# Minibinder designs against a Collinsella DUF3343 domain-containing protein

The target was a DUF3343 domain-containing protein from Collinsella.

Target sequence: MGRERTERIVVSFSSTFDAMEAERLCQEAGVAGRIIPLPVEIDSECGLAWSMPTDDDAVLAAFNAATEGHLVPEGIHHLML

Starting binder: LSEKLRREFREFKEIEKELRRLRREINELRARGESSRELEEMEREFDYYRQRLHEVYQEIRENNPDLSLDDFKRIFKEMQ

The predicted pose of the binder on its target:
């Protein structure tokens, strides 16, 4: 697939630890996504974010289930990336 | 704790600090209606450091696949 801009769900974090933990938990649970550099549109203390596709309506629910009890995201953002 | 890992974490933290400074300055210039060469240079600098932060993160993860999250947390606190 080429480098088309698509709608992504982007999760911001208050610390790098939370971003790293989110990556670990999501990989273990099979939640689609990857760490990206924080988009300029998002003002956050942490320079890493978690990006997820939106073609699965359940992806945010899966993220929340995987991370519940381990971290609290700073914010949830919908961006064209 | 290796010297290389310590340097990588320190670099990561310094880049985060620089990104926060640049974001504040860029936002201040934009709020004043500045569309100067200075603003353009800062935006390029921000993009550079943002990509560099991601690269350093990937290097830490790739070079230390067995390092626990508790160890990462301890290291980050030490590097304040």
């Amino acid at each position: 697939m080429g480098r088309e801009r698509t709608e992504r769900i982007v999760v911001s974090f208050s610390s790098t630890f939370d971003a790293m933990e989110a990556e670990r938990l999501c990989q273990e649970a099979g939640v689609a996504g990857r760490i990206i550099p924080l988009p300029v549109e998002i003002d956050s203390e942490c320079g890493l974010a978690w990006s997820m596709p939106t073609d699965d309506d359940a992806v945010l629910a899966a993220f929340n289930a995987a991370t519940e009890g381990h971290l609290v995201p700073e914010g949830i953002h919908h961006l064209m990336l | 704790l290796s010297e290389k890992l310590r340097r990588e974490f320190r670099e990561f933290k310094e880049i985060e600090k620089e990104l926060r400074r640049l974001r504040r300055e860029i936002n201040e210039l934009r709020a004043r209606g500045e569309s100067s060469r200075e603003l353009e240079e800062m935006e390029r600098e921000f993009d550079y450091y943002r990509q560099r932060l991601h690269e350093v993160y990937q290097e830490i993860r790739e070079n230390n696949p067995d390092l626990s999250l508790d160890d990462f947390k301890r290291i980050f606190k030490e590097m304040q």

Every structure and every change in binding described here came from computation, not from measurement.

## 1. Y57→L, L69→H, F72→W and F76→A

The starting binder, which served as the first reference, received Y57→L, L69→H, F72→W and F76→A. The predicted outcome for binding was essentially no change.

On binder helix 2, Y57 had lain against target M20, E23, I35 and L48 and hydrogen-bonded to E23, whereas leucine reached only L48. On helix 3, H69 gained hydrogen bonds to target E21 and R24, W72 kept the contact with M20, and A76 touched F17 but no longer T16. Gains may have offset losses, or these positions may simply have been tolerant. The reference was kept.

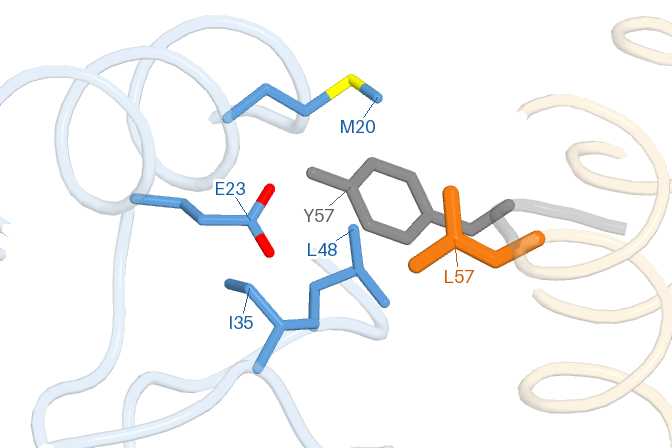
Y57→L beside target M20, E23, I35 and L48, with the old side chain in gray, the new one in orange and target residues in blue. Dashes in these pictures mark polar contacts in a single prediction; the text follows the consensus of the predictions, so the two can differ.

## 2. L53→W, L69→S, F76→L and K77→I

The variant with L53→W, L69→S, F76→L and K77→I had a far lower predicted affinity than the reference.

It could not be placed on the target with confidence. Binder L53, on helix 2, had sat against target G47 and L48, where tryptophan may have been too bulky. Helix 3 also lost side-chain bulk at L69, next to target E21, and at F76, next to T16 and F17. K77 had made no consistent contact. No single mutation could be blamed, and all were discarded.

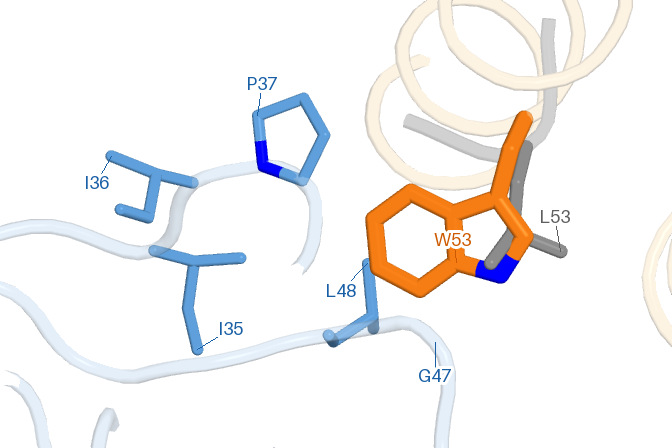
L53→W near target I35, I36, P37, G47 and L48, with the variant overlaid on the earlier design's pose.

## 3. F12→N, R20→K, F72→W and K73→T

Applied together, F12→N, R20→K, F72→W and K73→T were predicted to be detrimental to binding.

Again, no reliable binding mode emerged. On binder helix 1, F12 had covered target T16 and L48, and R20 had engaged E45 through a salt bridge and a backbone hydrogen bond. On helix 3, F72 had met target M20 and K73 had met F17. Asparagine offers less nonpolar surface than phenylalanine, and lysine fewer hydrogen-bond donors than arginine, so either could have contributed. F72→W had been tolerated in design 1, making it a weaker suspect. None was retained.

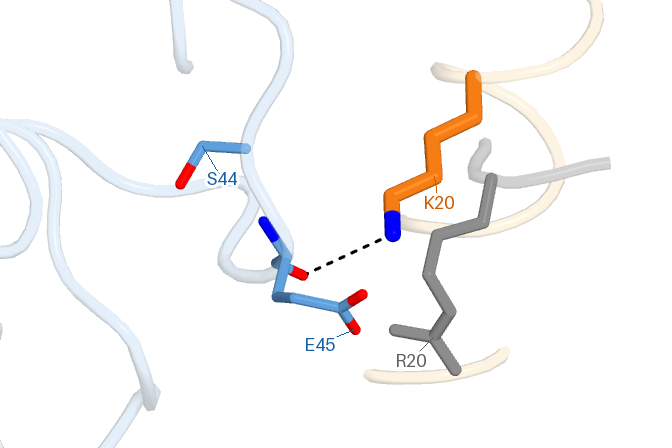
R20→K beside target S44 and E45.

## 4. Q51→R

With Q51→R, predicted affinity was neither clearly raised nor lowered.

Neither side chain at this helix 2 position made steady contact with the target, so the added charge apparently found no partner. Binder F76 lost touch with target T16 at no evident cost. The reference stood.

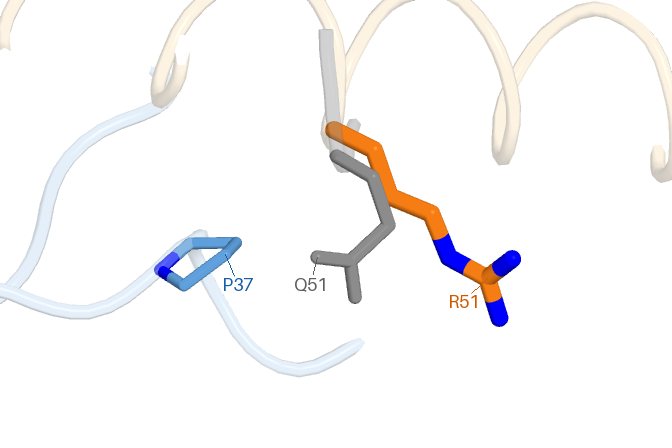
Q51→R near target P37.

## 5. R61→M

As a result of R61→M, predicted affinity decreased.

Binder R61, on helix 2, had formed a salt bridge with target E23. Methionine is long and flexible but uncharged, and the variant's position on the target became uncertain. Loss of the charge pair was the likely cause, and arginine stayed.

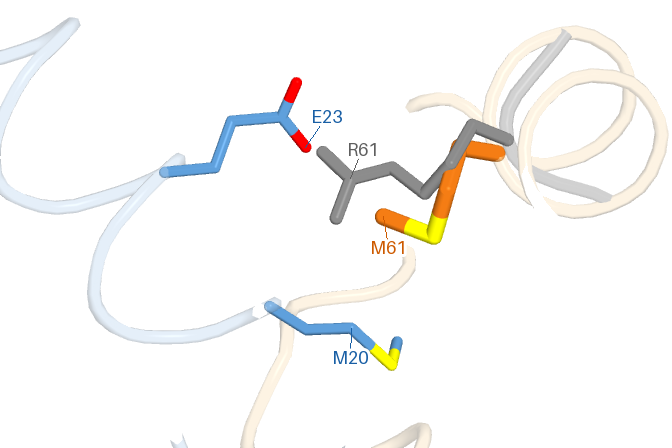
R61→M near target M20 and E23, with the variant superimposed on the earlier design's pose.

## 6. E16→Q

Against the target, E16→Q made for a binder predicted to be about as good as the reference.

On binder helix 1, E16 had hydrogen-bonded to target T16 and the backbone of G47. Glutamine kept only the bond to T16, while binder R50 shifted from target P37 to L38. The negative charge at binder position 16 thus seemed dispensable. The mutation was not adopted.

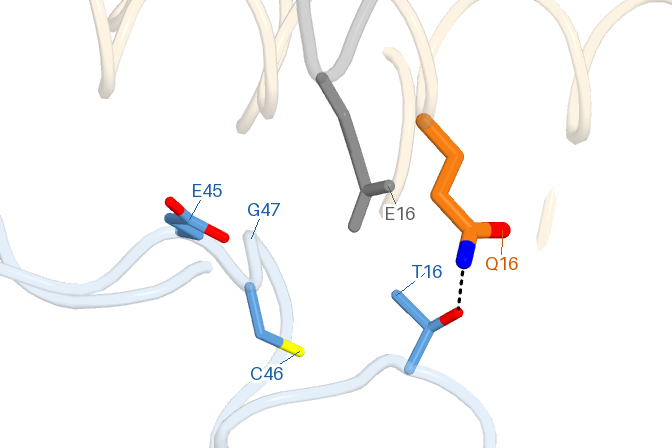
E16→Q among target T16, E45, C46 and G47.

## 7. R74→Q

The next mutation was R74→Q, on binder helix 3. The predicted outcome for binding was an improvement.

Neither residue held a contact with the target. Elsewhere, binder R50 gained hydrogen bonds to the backbone of target P37 and L38, and binder R23 lost its salt bridge to target D43. The new bonds may have helped, but the contacts did not show how a distant mutation produced them. This design became the reference.

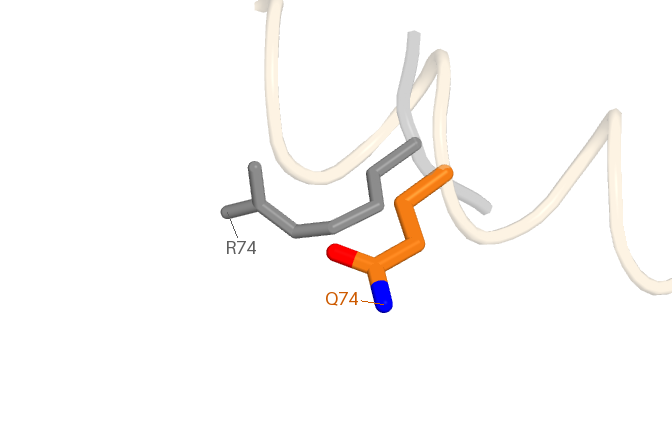
R74→Q, with no target residue near enough to be drawn.

## 8. Q58→M

The Q58→M variant's predicted affinity was lower than that of the new reference.

This helix 2 position had no stable target contact before or after. Binder L53 gained contact with target L48, but binder R50 lost its hydrogen bond to the P37 backbone. Any effect was presumably indirect, and the reference was unchanged.

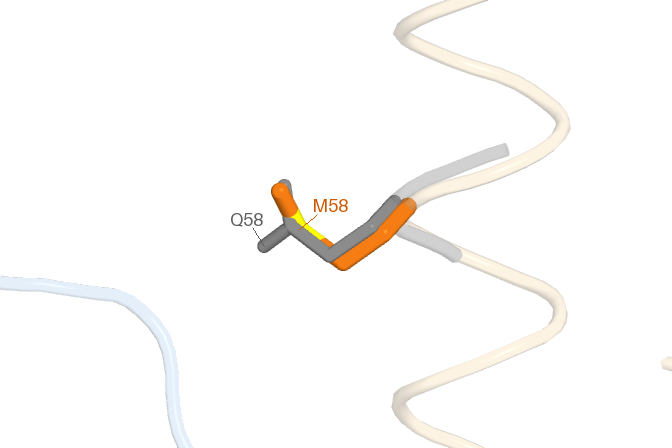
Q58→M, with no target residue within drawing range.

## 9. R30→K

R30→K was predicted to be detrimental to binding the target.

On binder helix 1, R30 had only grazed target V40, and lysine made no lasting contact. As in design 8, binder R50 lost its bond to the backbone of target P37. That shared loss hinted that the bond mattered in this pose, though it did not establish a cause. Arginine was kept.

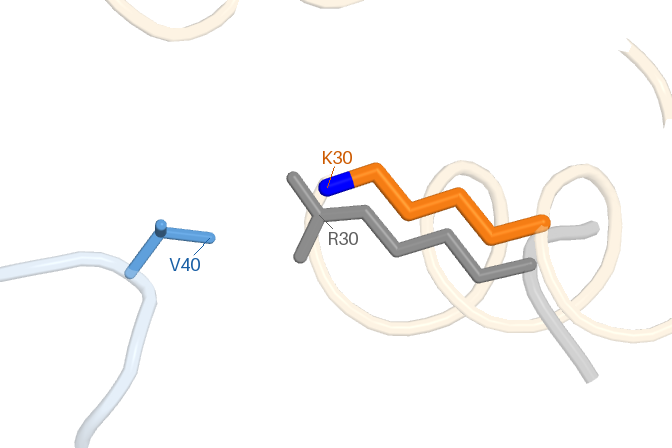
R30→K near target V40.

## 10. R61→H

Relative to the reference, R61→H lowered the predicted affinity.

Histidine, shorter and mostly neutral, only brushed target E23, where the binder's arginine had formed a salt bridge. New contacts from binder L69 and F72 to target F17 did not compensate. Together with design 5, this suggested that position 61 needed both reach and positive charge. The mutation was dropped.

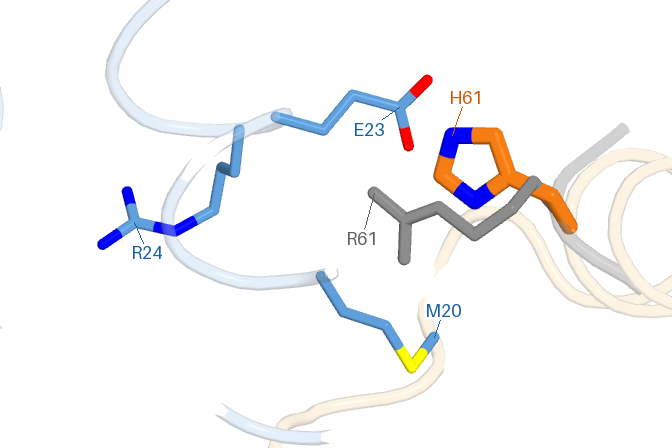
R61→H beside target M20, E23 and R24.

## 11. F46→R

As a result of F46→R, predicted affinity increased by a large margin.

On binder helix 2, F46 had rested against target V40. Arginine scarcely touched that residue, and the binder shifted its pose. Binder R23 now formed salt bridges with target D43 and E45 and lay against S44. Binder E16 left target G47, and binder R20 lost its bond to the E45 backbone.

The benefit probably came from this repositioning, since R46 itself made so little contact. Extra positive charge may also have suited the acidic target loop. This design became the reference.

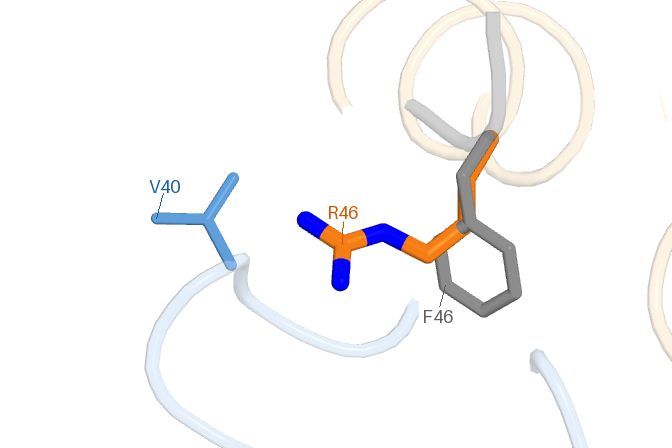
F46→R near target V40, with the old binder overlaid on the new pose.

## 12. D47→P, R50→I, S68→N and F76→L

Combining D47→P, R50→I, S68→N and F76→L made for a binder with roughly unchanged predicted affinity.

On binder helix 2, R50 had hydrogen-bonded to the backbone of target L38, P39 and I42. Isoleucine instead made nonpolar contact with P37 and L38, while binder R46 picked up backbone bonds to target V40 and I42. One arginine may therefore have covered for the other. Binder P47 still touched target V40 and L76 still touched F17, while N68 lost a faint contact with M20. Nothing was carried forward.

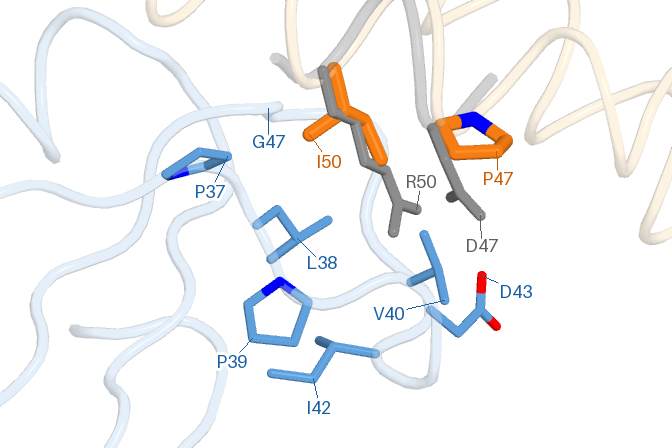
R50→I and D47→P near target P37, L38, P39, V40, I42, D43 and G47.

## 13. Y57→L

Y57→L was then made on its own. The predicted outcome for binding was no appreciable change.

Binder L57 kept contact with target M20 but gave up I35, L48 and the hydrogen bond to E23. As design 1 had hinted, the tyrosine appeared less important than its broad footprint implied, and a smaller nonpolar residue sufficed. The reference retained Y57.

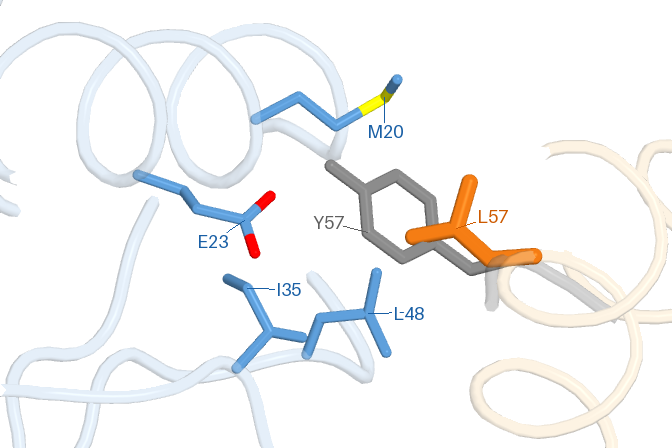
Y57→L among target M20, E23, I35 and L48.

## 14. L53→H

Compared with the reference, the L53→H variant had a lower predicted affinity.

Binder L53 had fitted against target G47 and L48, but histidine touched only L48. Glycine has no side chain, so a neighbor can nestle close to its backbone, and a rigid, polar ring probably suited that spot poorly. Crowding would also fit the tryptophan result in design 2. Leucine remained.

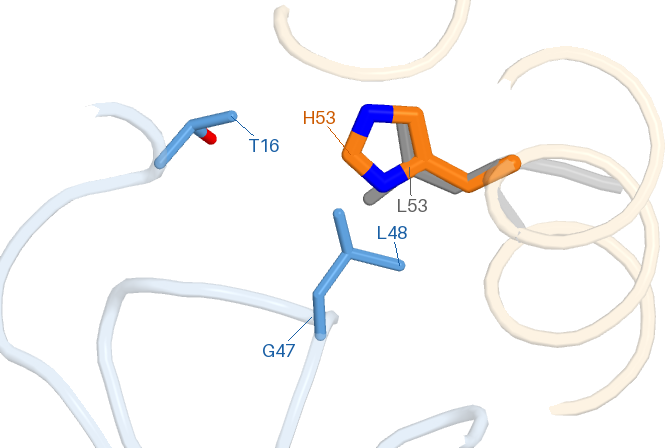
L53→H near target T16, G47 and L48.

## 15. S68→T

S68→T was predicted to be neutral for binding the target.

Binder S68, in the loop before helix 3, had made only marginal contact with target M20, and threonine made none consistently. As with asparagine in design 12, little seemed to be at stake here. The reference was kept.

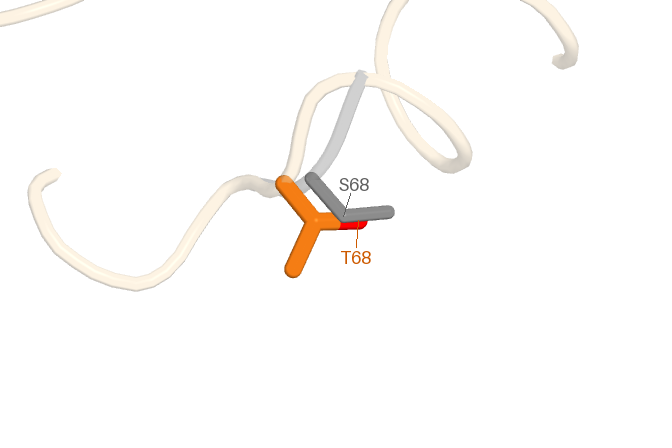
S68→T, with no target residue close enough to appear.

## 16. F12→Y, E40→R, Q58→M and F76→H

With F12→Y, E40→R, Q58→M and F76→H together, predicted affinity was raised above that of the reference.

Binder F12 had contacted target T16 and L48. Tyrosine left L48 but stayed against T16 and hydrogen-bonded to it, while binder E16 lost its own bond to that threonine. Binder H76 preserved the contact with target F17. On helix 2, neither R40 nor M58 steadily touched the target, although Q58 had grazed I35.

The tyrosine hydroxyl and the added positive charge were both plausible contributors, but neither was tested alone. Q58→M had been unfavorable by itself in the earlier pose. All four mutations entered the new reference.

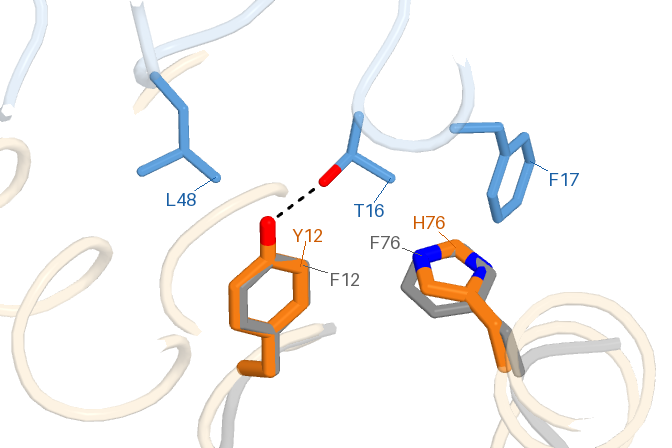
F12→Y and F76→H beside target T16, F17 and L48.

## 17. L53→V

After L53→V, predicted affinity held about level.

Binder V53 stayed against target G47 but no longer reached L48. Histidine had kept the opposite contact and fared worse, suggesting that an aliphatic group against G47 mattered more than reaching L48. The reference was not replaced.

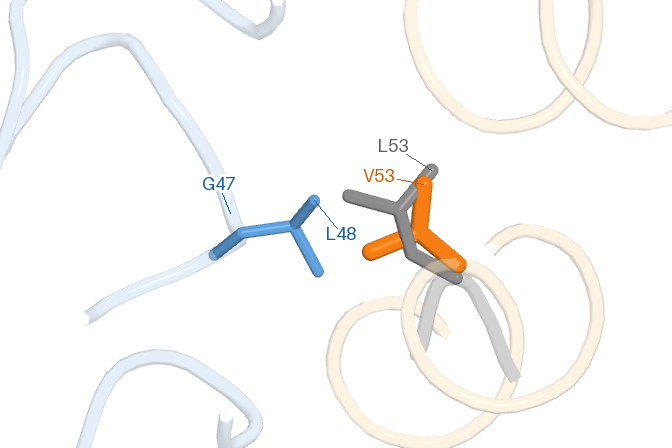
L53→V beside target G47 and L48.

## The best design and what the target wants

Design 16 was the best overall, carrying F12→Y, E40→R, F46→R, Q58→M, R74→Q and F76→H. It was predicted to bind far better than the starting binder, with a confidently modelled interface.

Final binder: LSEKLRREFREYKEIEKELRRLRREINELRARGESSRELREMERERDYYRQRLHEVYMEIRENNPDLSLDDFKQIHKEMQ

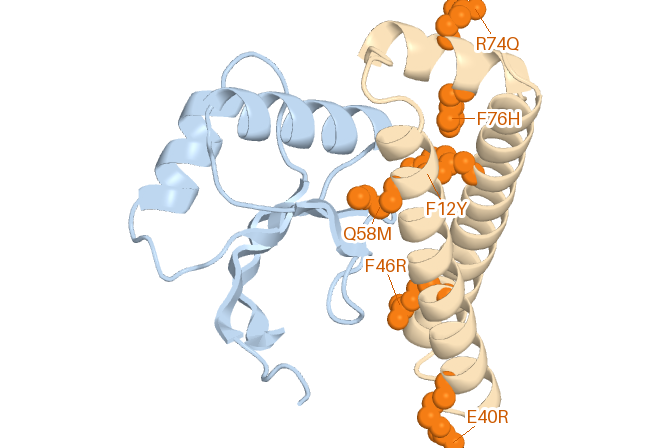
The whole final complex, with the target in pale blue, the binder in pale orange and side chains that differ from the start as orange spheres.

The predictions favored positive side chains facing the target's acidic residues. The clearest case was binder R61 opposite target E23, where both replacements were unfavorable. Arginine in place of F46 gave the largest predicted gain, in a pose that paired binder R23 with target D43 and E45. Binder N27 also hydrogen-bonded to D43, and R50 to the backbone of target L38, P39 and I42, although R50 was replaceable alongside other mutations.

Against target G47 and L48, the models favored leucine or valine at binder position 53. Position 57 accepted tyrosine or leucine next to target M20. Binder H54 lay along target I35 to P37, and Y12 offered target T16 both a ring and a hydrogen bond, though neither was varied alone. Binder L69, F72, K73 and H76 surrounded target F17, with position 76 appearing to tolerate varied side chains.

The predictions argued against removing the charge at binder position 61, placing a polar or bulky ring at 53, or restoring phenylalanine at 46. They also cautioned against treating peripheral positions as free, since mutations at 30, 58 and 74 changed predicted binding despite little or no direct contact with the target.